The target was a bacterial YcfA family protein.

Target sequence: MLLSCLFRKNSFKGINIWETLQNLSIDPMKVKEIISIIEDDGWYLVRIRGSHRQYKHLTKVGLVTIPGKLSDDLAPGTLNNILKQSGLK

Starting nanobody, numbered sequentially along the chain: QVQLVESGGGLVQAGGSLRLSCAASGIILSDYRNAWYRQDPGKQRALVARILLSGNTYYDDSVKGRFTISRDNAKNTVHLQMNSLKPEDTAVYYCNALDLDTDEHYWGQGTQVTVSS

Predicted starting complex, target first:
């Protein structure tokens, strides 16, 4: 997984994102956790449709869509798409 | 059942401080987007301060630098520290929690803040 390149210059409050991503091979990321990461990057919630949350950013173009329940494990493909949409990958 | 209970309101002189508290039962507040709103007579509720899942905060321009929202996960409470109070801060203040899974808002009953000149 190439997530290490995307998080090298970002830190989550009180948590080193790089160390968190290396632990993903043992303990997958929850939906709640990726929401916190993009909120730290300045994305804000604009709507919820079903189980999908849509976020915008004041200076970045486009939307980030985060599906699933807060307690769910985030599938690797979904995580990759969220990181691409948010410009963190 | 979800309950949000505000406390800490009251009468204070201009320039003074109050600390509002919101205690939650039936939910874990750190799993919710939390906020304080205010309501003036005859008006809709207006956002005052918001705290996100990440702990990041946002404020209405009229309160920036004077008010601080915070969350205490151990006590399952959200707070609004209100400093340098002005008569125009007089309102009923409401605690709010947004369920990010369902788009449902929970509200407390409100607490009156009155700032005398």

All structures and binding effects described here came from computation, and none was measured.

The first mutant, S30N with S54W, greatly weakened predicted binding relative to the starting design. In CDR2, S54 had rested against target helix residues S36 and E39, hydrogen bonding to E39, while S30 in CDR1 only grazed target K32. The mutant had no reliable pose. Tryptophan may have been too bulky for the serine's place, though S30N could have contributed. Both changes were dropped.

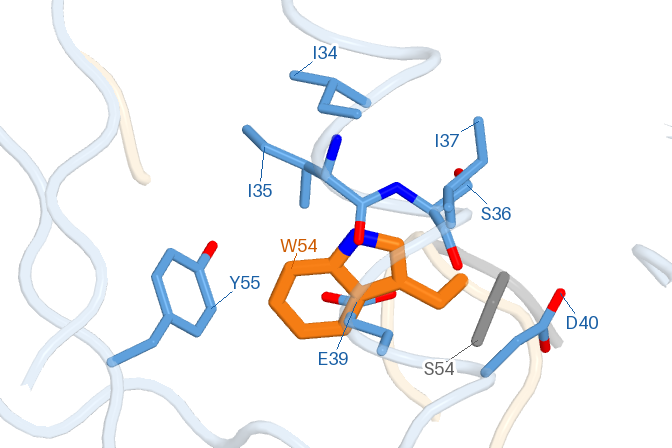
S54W laid onto the earlier pose near target S36, E39 and D40, with the old side chain gray, the new one orange and target residues blue. In every panel, a dashed line is a polar contact in that particular model; the text goes by what most predictions agree on, which may be fewer bonds.

The mutant with N56K and L98H outperformed the starting design in predicted binding. N56 in CDR2 had hydrogen bonded to target K13, D40 and the backbone of E39, whereas K56 only brushed E39, D40 and G42. In CDR3, H98 lightly touched target I48 as well as L45, and L100 lost its contact with target L70. These contacts did not explain the gain, although a positive charge near acidic residues may have helped. This became the best design so far.

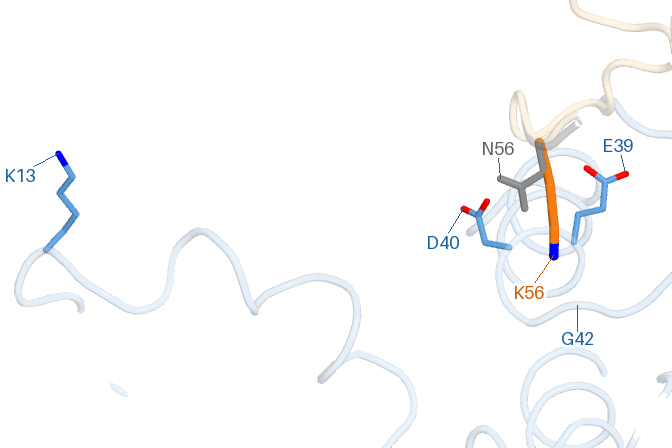
N56K beside target K13, E39, D40 and G42.

Once D31K and D101T were introduced, the nanobody became a much weaker binder in the prediction. D31 in CDR1 had formed a salt bridge with target K32. D101 in CDR3 had formed another with target R53, while lying against K69 and L70 and hydrogen bonding to the L70 backbone. No dependable pose emerged, plausibly because both negative charges were gone and a lysine now stood near a lysine. Neither change was kept.

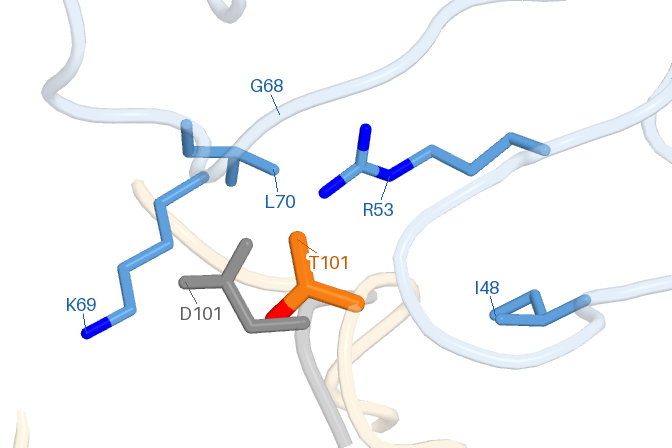
D101T on the earlier pose, with target R53, K69 and L70.

L53P with S54N sharply weakened predicted binding relative to the best design so far. The binder's L53 had packed against target I35 and made a backbone hydrogen bond to E39, next to the bonds from S54. Proline has no backbone NH to donate, and asparagine needs more room than serine. Either could explain why the mutant could not be placed with confidence, and it was discarded.

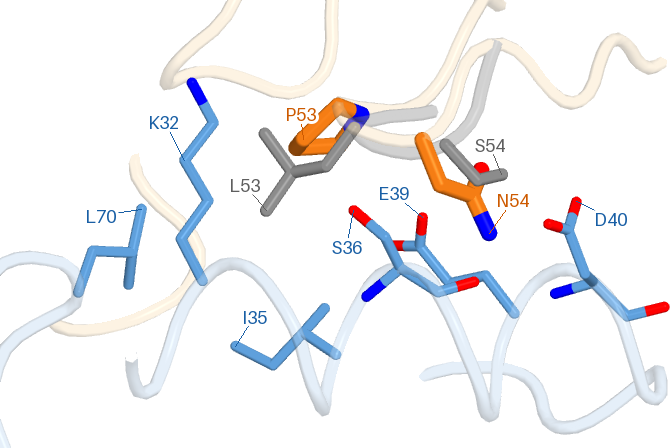
L53P and S54N on the earlier pose, near target I35, S36, E39 and D40.

The pair R33I and Y58D outperformed the best design so far in computed binding. In CDR1, R33 had skimmed target L45, and I33 skimmed E39 instead. Position 58 in CDR2 made no lasting contact as either residue. Elsewhere, K56 gained a hydrogen bond to the target's E39 backbone and L100 regained its packing on L70, so the benefit may have been indirect. Both changes were carried forward.

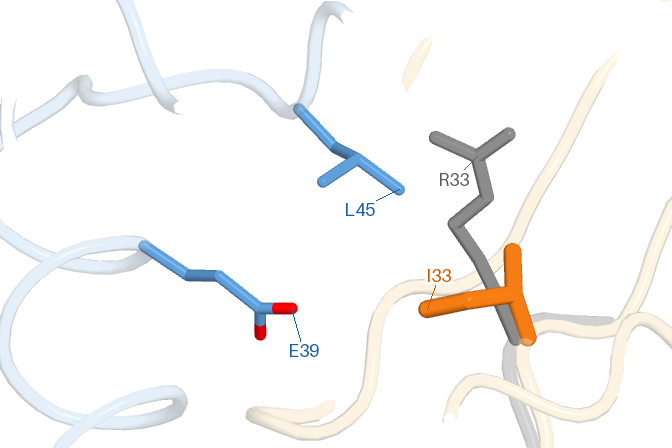
R33I with target E39 and L45.

With I33R and D103W in place, the nanobody was expected to bind far more weakly. I33 had hardly touched target E39, while D103 in CDR3 had leaned on the target's strand residue I48. The mutant lacked a credible pose and was dropped. Earlier designs had docked with R33, which cast suspicion on the bulky tryptophan without isolating it.

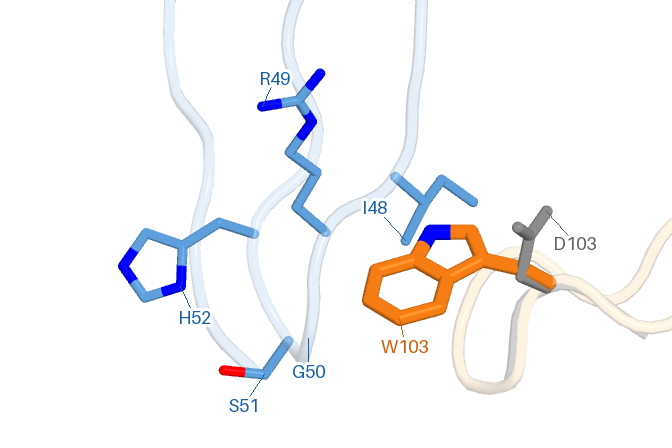
D103W on the earlier pose, near target I48, R49 and G50.

D31E with L52I greatly weakened modelled binding relative to the best design so far. D31 had paired with target K32, and L52 in CDR2 had packed against E39. Glutamate kept the charge but lengthened the side chain, and isoleucine moved the branch closer to the backbone. Such mild changes did not readily explain the absence of a trustworthy pose. Neither was retained.

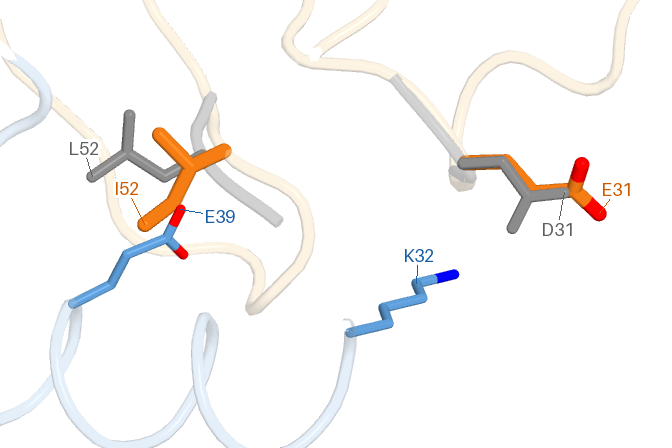
D31E and L52I on the earlier pose, with target K32 and E39.

The mutant carrying L52R and L100V was predicted to underperform the best design so far by a wide margin. R52 still packed on target E39 but formed no salt bridge with it. V100 kept the leucine's backbone bond to target R53 and lay against I48, R53 and L70. However, the binder's L53 and K56 lost their hydrogen bonds to E39, and S54 lost one to D40. The pair seemed to loosen CDR2 from the helix and was rejected.

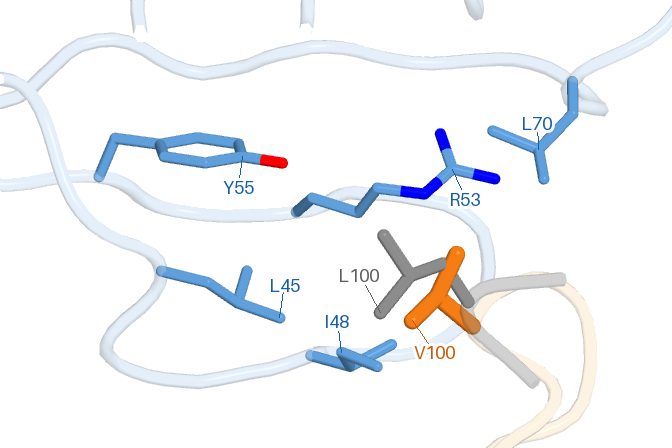
L100V among target L45, I48, R53, Y55 and L70.

Once K56N and H98I were made, predicted binding became much weaker. K56 had hydrogen bonded to the backbone of target E39, and H98 had only grazed L45 and I48. No convincing pose remained. Since the starting design had docked with asparagine at 56 and leucine at 98, the old contacts offered little explanation. K56 and H98 stayed.

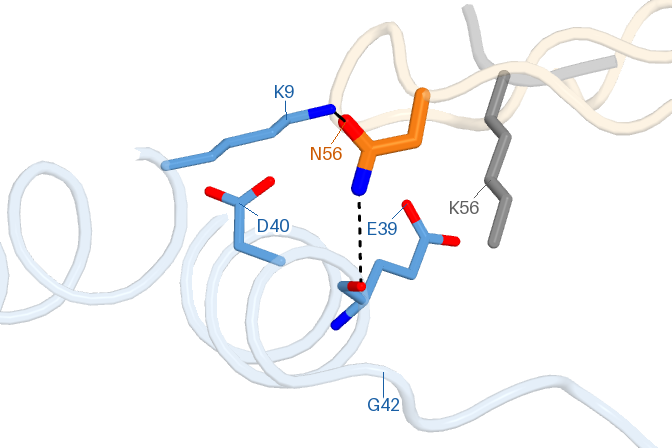
K56N near target E39, D40 and G42.

L52R with K56D severely weakened computed binding relative to the best design so far. Both original residues had addressed target E39, L52 by packing and K56 through a hydrogen bond to its backbone. This mutant had no reliable pose and was set aside. Aspartate may have been repelled by target E39 and D40, although R52 had already appeared in another poorly ranked mutant.

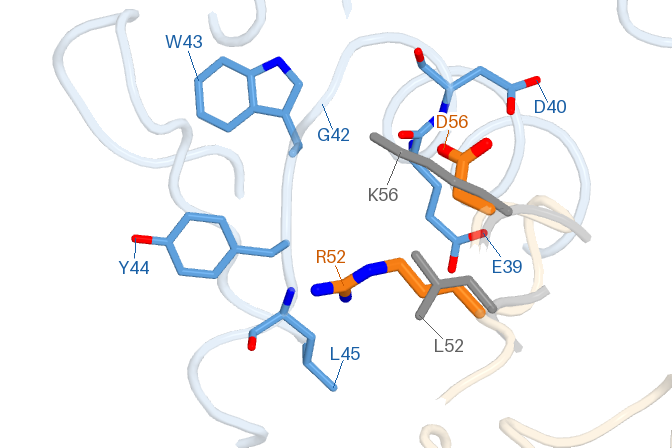
K56D and L52R on the earlier pose, near target E39, D40, G42 and L45.

In the prediction, D31W with L52H fell far short of the best design so far. W31 spread over target K32, L70 and S71 but gave up the salt bridge, and H52 scarcely reached E39, where leucine had packed. The binder's S30 also lost a backbone hydrogen bond to K32, and S54 its bond to D40. The added aromatic surface apparently could not make up for these losses, and neither change was kept.

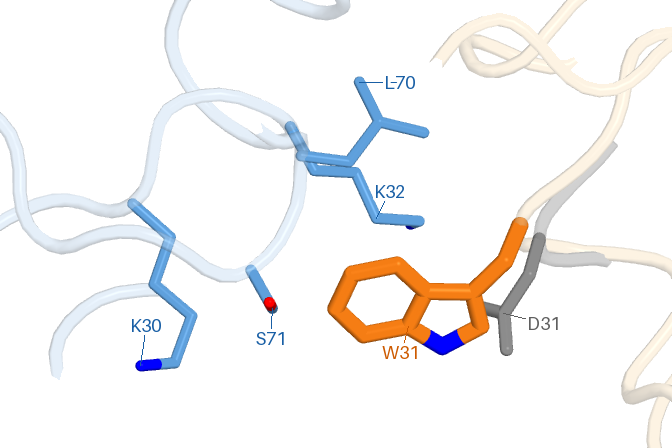
D31W beside target K32, L70 and S71.

After I33F and S54T were introduced, the nanobody was modelled as a much weaker binder. I33 had been at the margin of target E39, whereas S54 had sat against S36 and E39 and hydrogen bonded to E39 and D40. The mutant found no dependable pose and was dropped. Threonine retained the hydroxyl, so its extra methyl may have crowded the helix, though the larger F33 could also have been responsible.

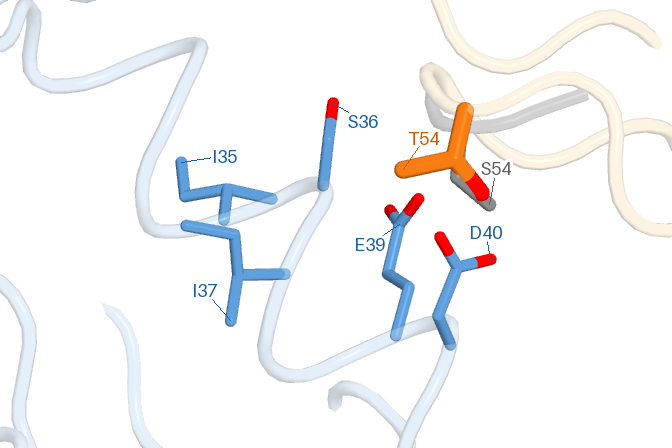
S54T on the earlier pose, near target S36, E39 and D40.

L52V with L53F improved predicted binding relative to the best design so far. V52 preserved the packing on target E39. L53 had by now been touching target K32, I35 and L70; F53 kept these contacts and the backbone bond to E39, and extended its packing to S36 and E39. The binder's L100 also gained packing on target L45 and R53, while S54 and K56 each lost a hydrogen bond to E39. Broader nonpolar contact probably outweighed those losses, though neither change was tested alone. Both were carried forward.

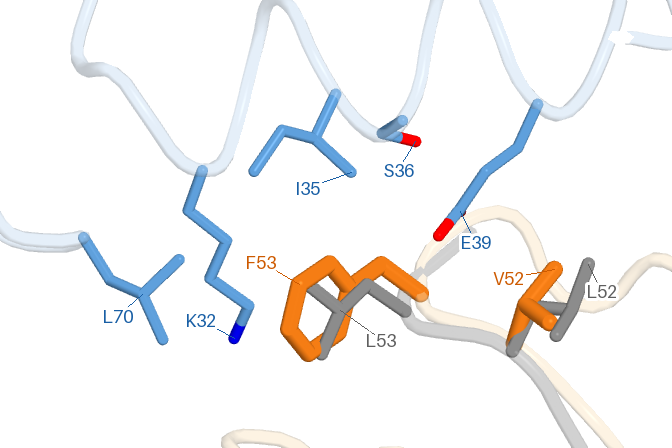
L53F and L52V with target K32, I35, S36, E39 and L70.

The mutant with V52N and L100W heavily underperformed the new best design in computed binding. V52 had packed on target E39, and L100 had nestled among L45, I48, R53 and L70 with a backbone bond to R53. No credible pose was found. Tryptophan may have overfilled that site, and asparagine made position 52 polar. Both were discarded.

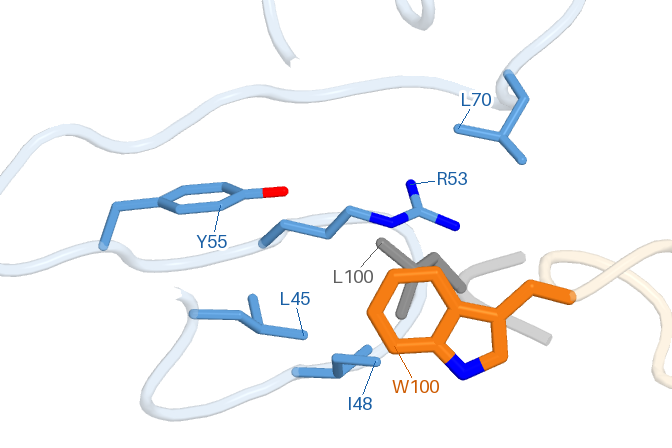
L100W among target L45, I48, R53, Y55 and L70.

Once L100R and D103E were introduced, the nanobody was predicted to bind far less tightly. Arginine put a positive charge where leucine had met a largely nonpolar surface next to target R53, and glutamate lengthened the side chain that had rested on I48. The mutant could not be placed reliably. The arginine seemed the likelier cause, but this was not isolated, and neither change was kept.

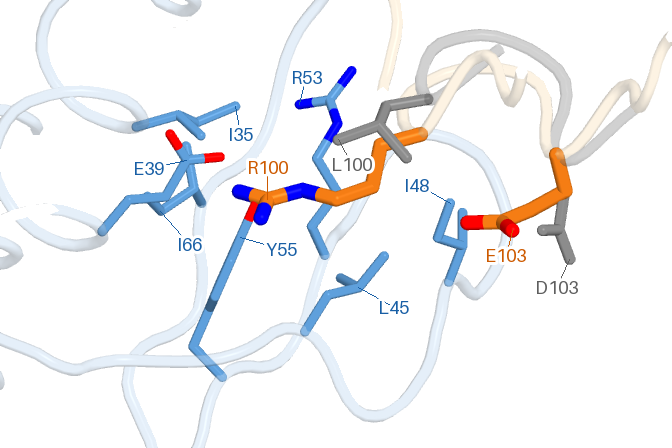
L100R and D103E on the earlier pose, near target L45, I48, R53 and Y55.

S30Y with L100I greatly weakened predicted binding relative to the best design so far. Y30 kept the serine's backbone bond to target K32 and added packing there, and S54 gained packing on E39. I100 retained the leucine's contacts except that with target L45. Leucine's shape may have suited the site better, but so small a contact loss did not account for the size of the drop. The pair was rejected.

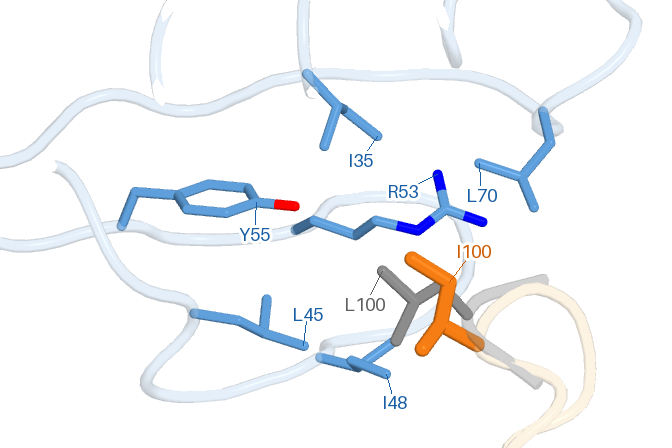
L100I among target L45, I48, R53 and L70.

F53E with D101S was computed to perform far worse than the best design so far. The phenylalanine had covered the target helix from K32 to E39 and reached L70, and the aspartate had held the salt bridge to R53. Glutamate brought a negative charge near target I35 and E39, while serine could not pair ionically with R53. Either might explain the lack of a trustworthy pose, and both were dropped.

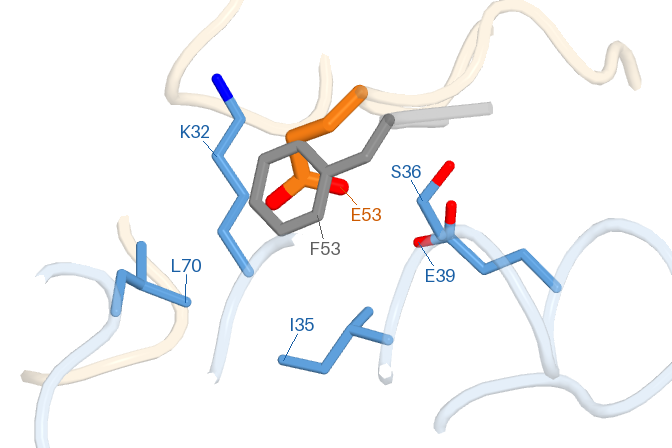
F53E on the earlier pose, with target K32, I35, S36, E39 and L70.

With V52T and D99E introduced, the nanobody became a much weaker binder in the model. T52 packed on target E39 as valine had and added a hydrogen bond to it, but the binder's F53 lost its packing on S36 and E39. Position 99 in CDR3 had no steady contact before or after. The new bond may have come at the cost of the ring's fit against the helix. Neither change was retained.

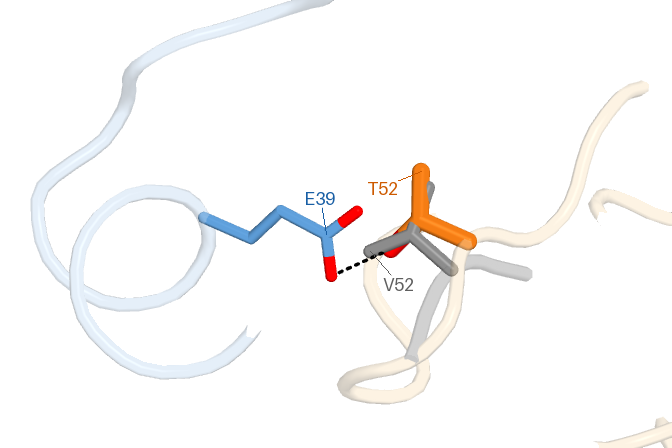
V52T beside target E39.

The best design overall carried R33I, L52V, L53F, N56K, Y58D and L98H, and was predicted to bind far better than the starting nanobody, in a confidently modelled pose.

Final sequence: QVQLVESGGGLVQAGGSLRLSCAASGIILSDYINAWYRQDPGKQRALVARIVFSGKTDYDDSVKGRFTISRDNAKNTVHLQMNSLKPEDTAVYYCNAHDLDTDEHYWGQGTQVTVSS

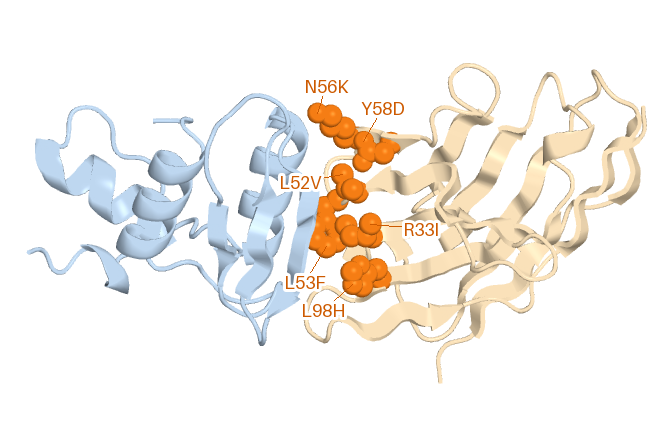
The final complex, with the target pale blue, the binder pale orange and the side chains that differ from the start as orange spheres.

Because changes always came in pairs, preferences at single positions remained inferences. Against the target helix, the predictions favored a compact nonpolar valine at binder position 52, a broad phenylalanine at 53 and a small serine at 54, with the backbones of the last two hydrogen bonding to target E39. Against the strands and the loop around L70, they favored leucine at 100 and aspartate at 103. Aspartates at 31 and 101 supplied the salt bridges to target K32 and R53, and S30 added a backbone bond to K32.

The predictions argued against replacing those aspartates, enlarging S54, placing polar or charged side chains at 52, putting proline or glutamate at 53, or putting an acid at 56. Every mutant that replaced L100 also fared poorly, even with valine or isoleucine. Extra hydrogen bonds or bulk gave no assurance of better predicted binding, and the favored design combined well-fitted nonpolar packing with both salt bridges intact.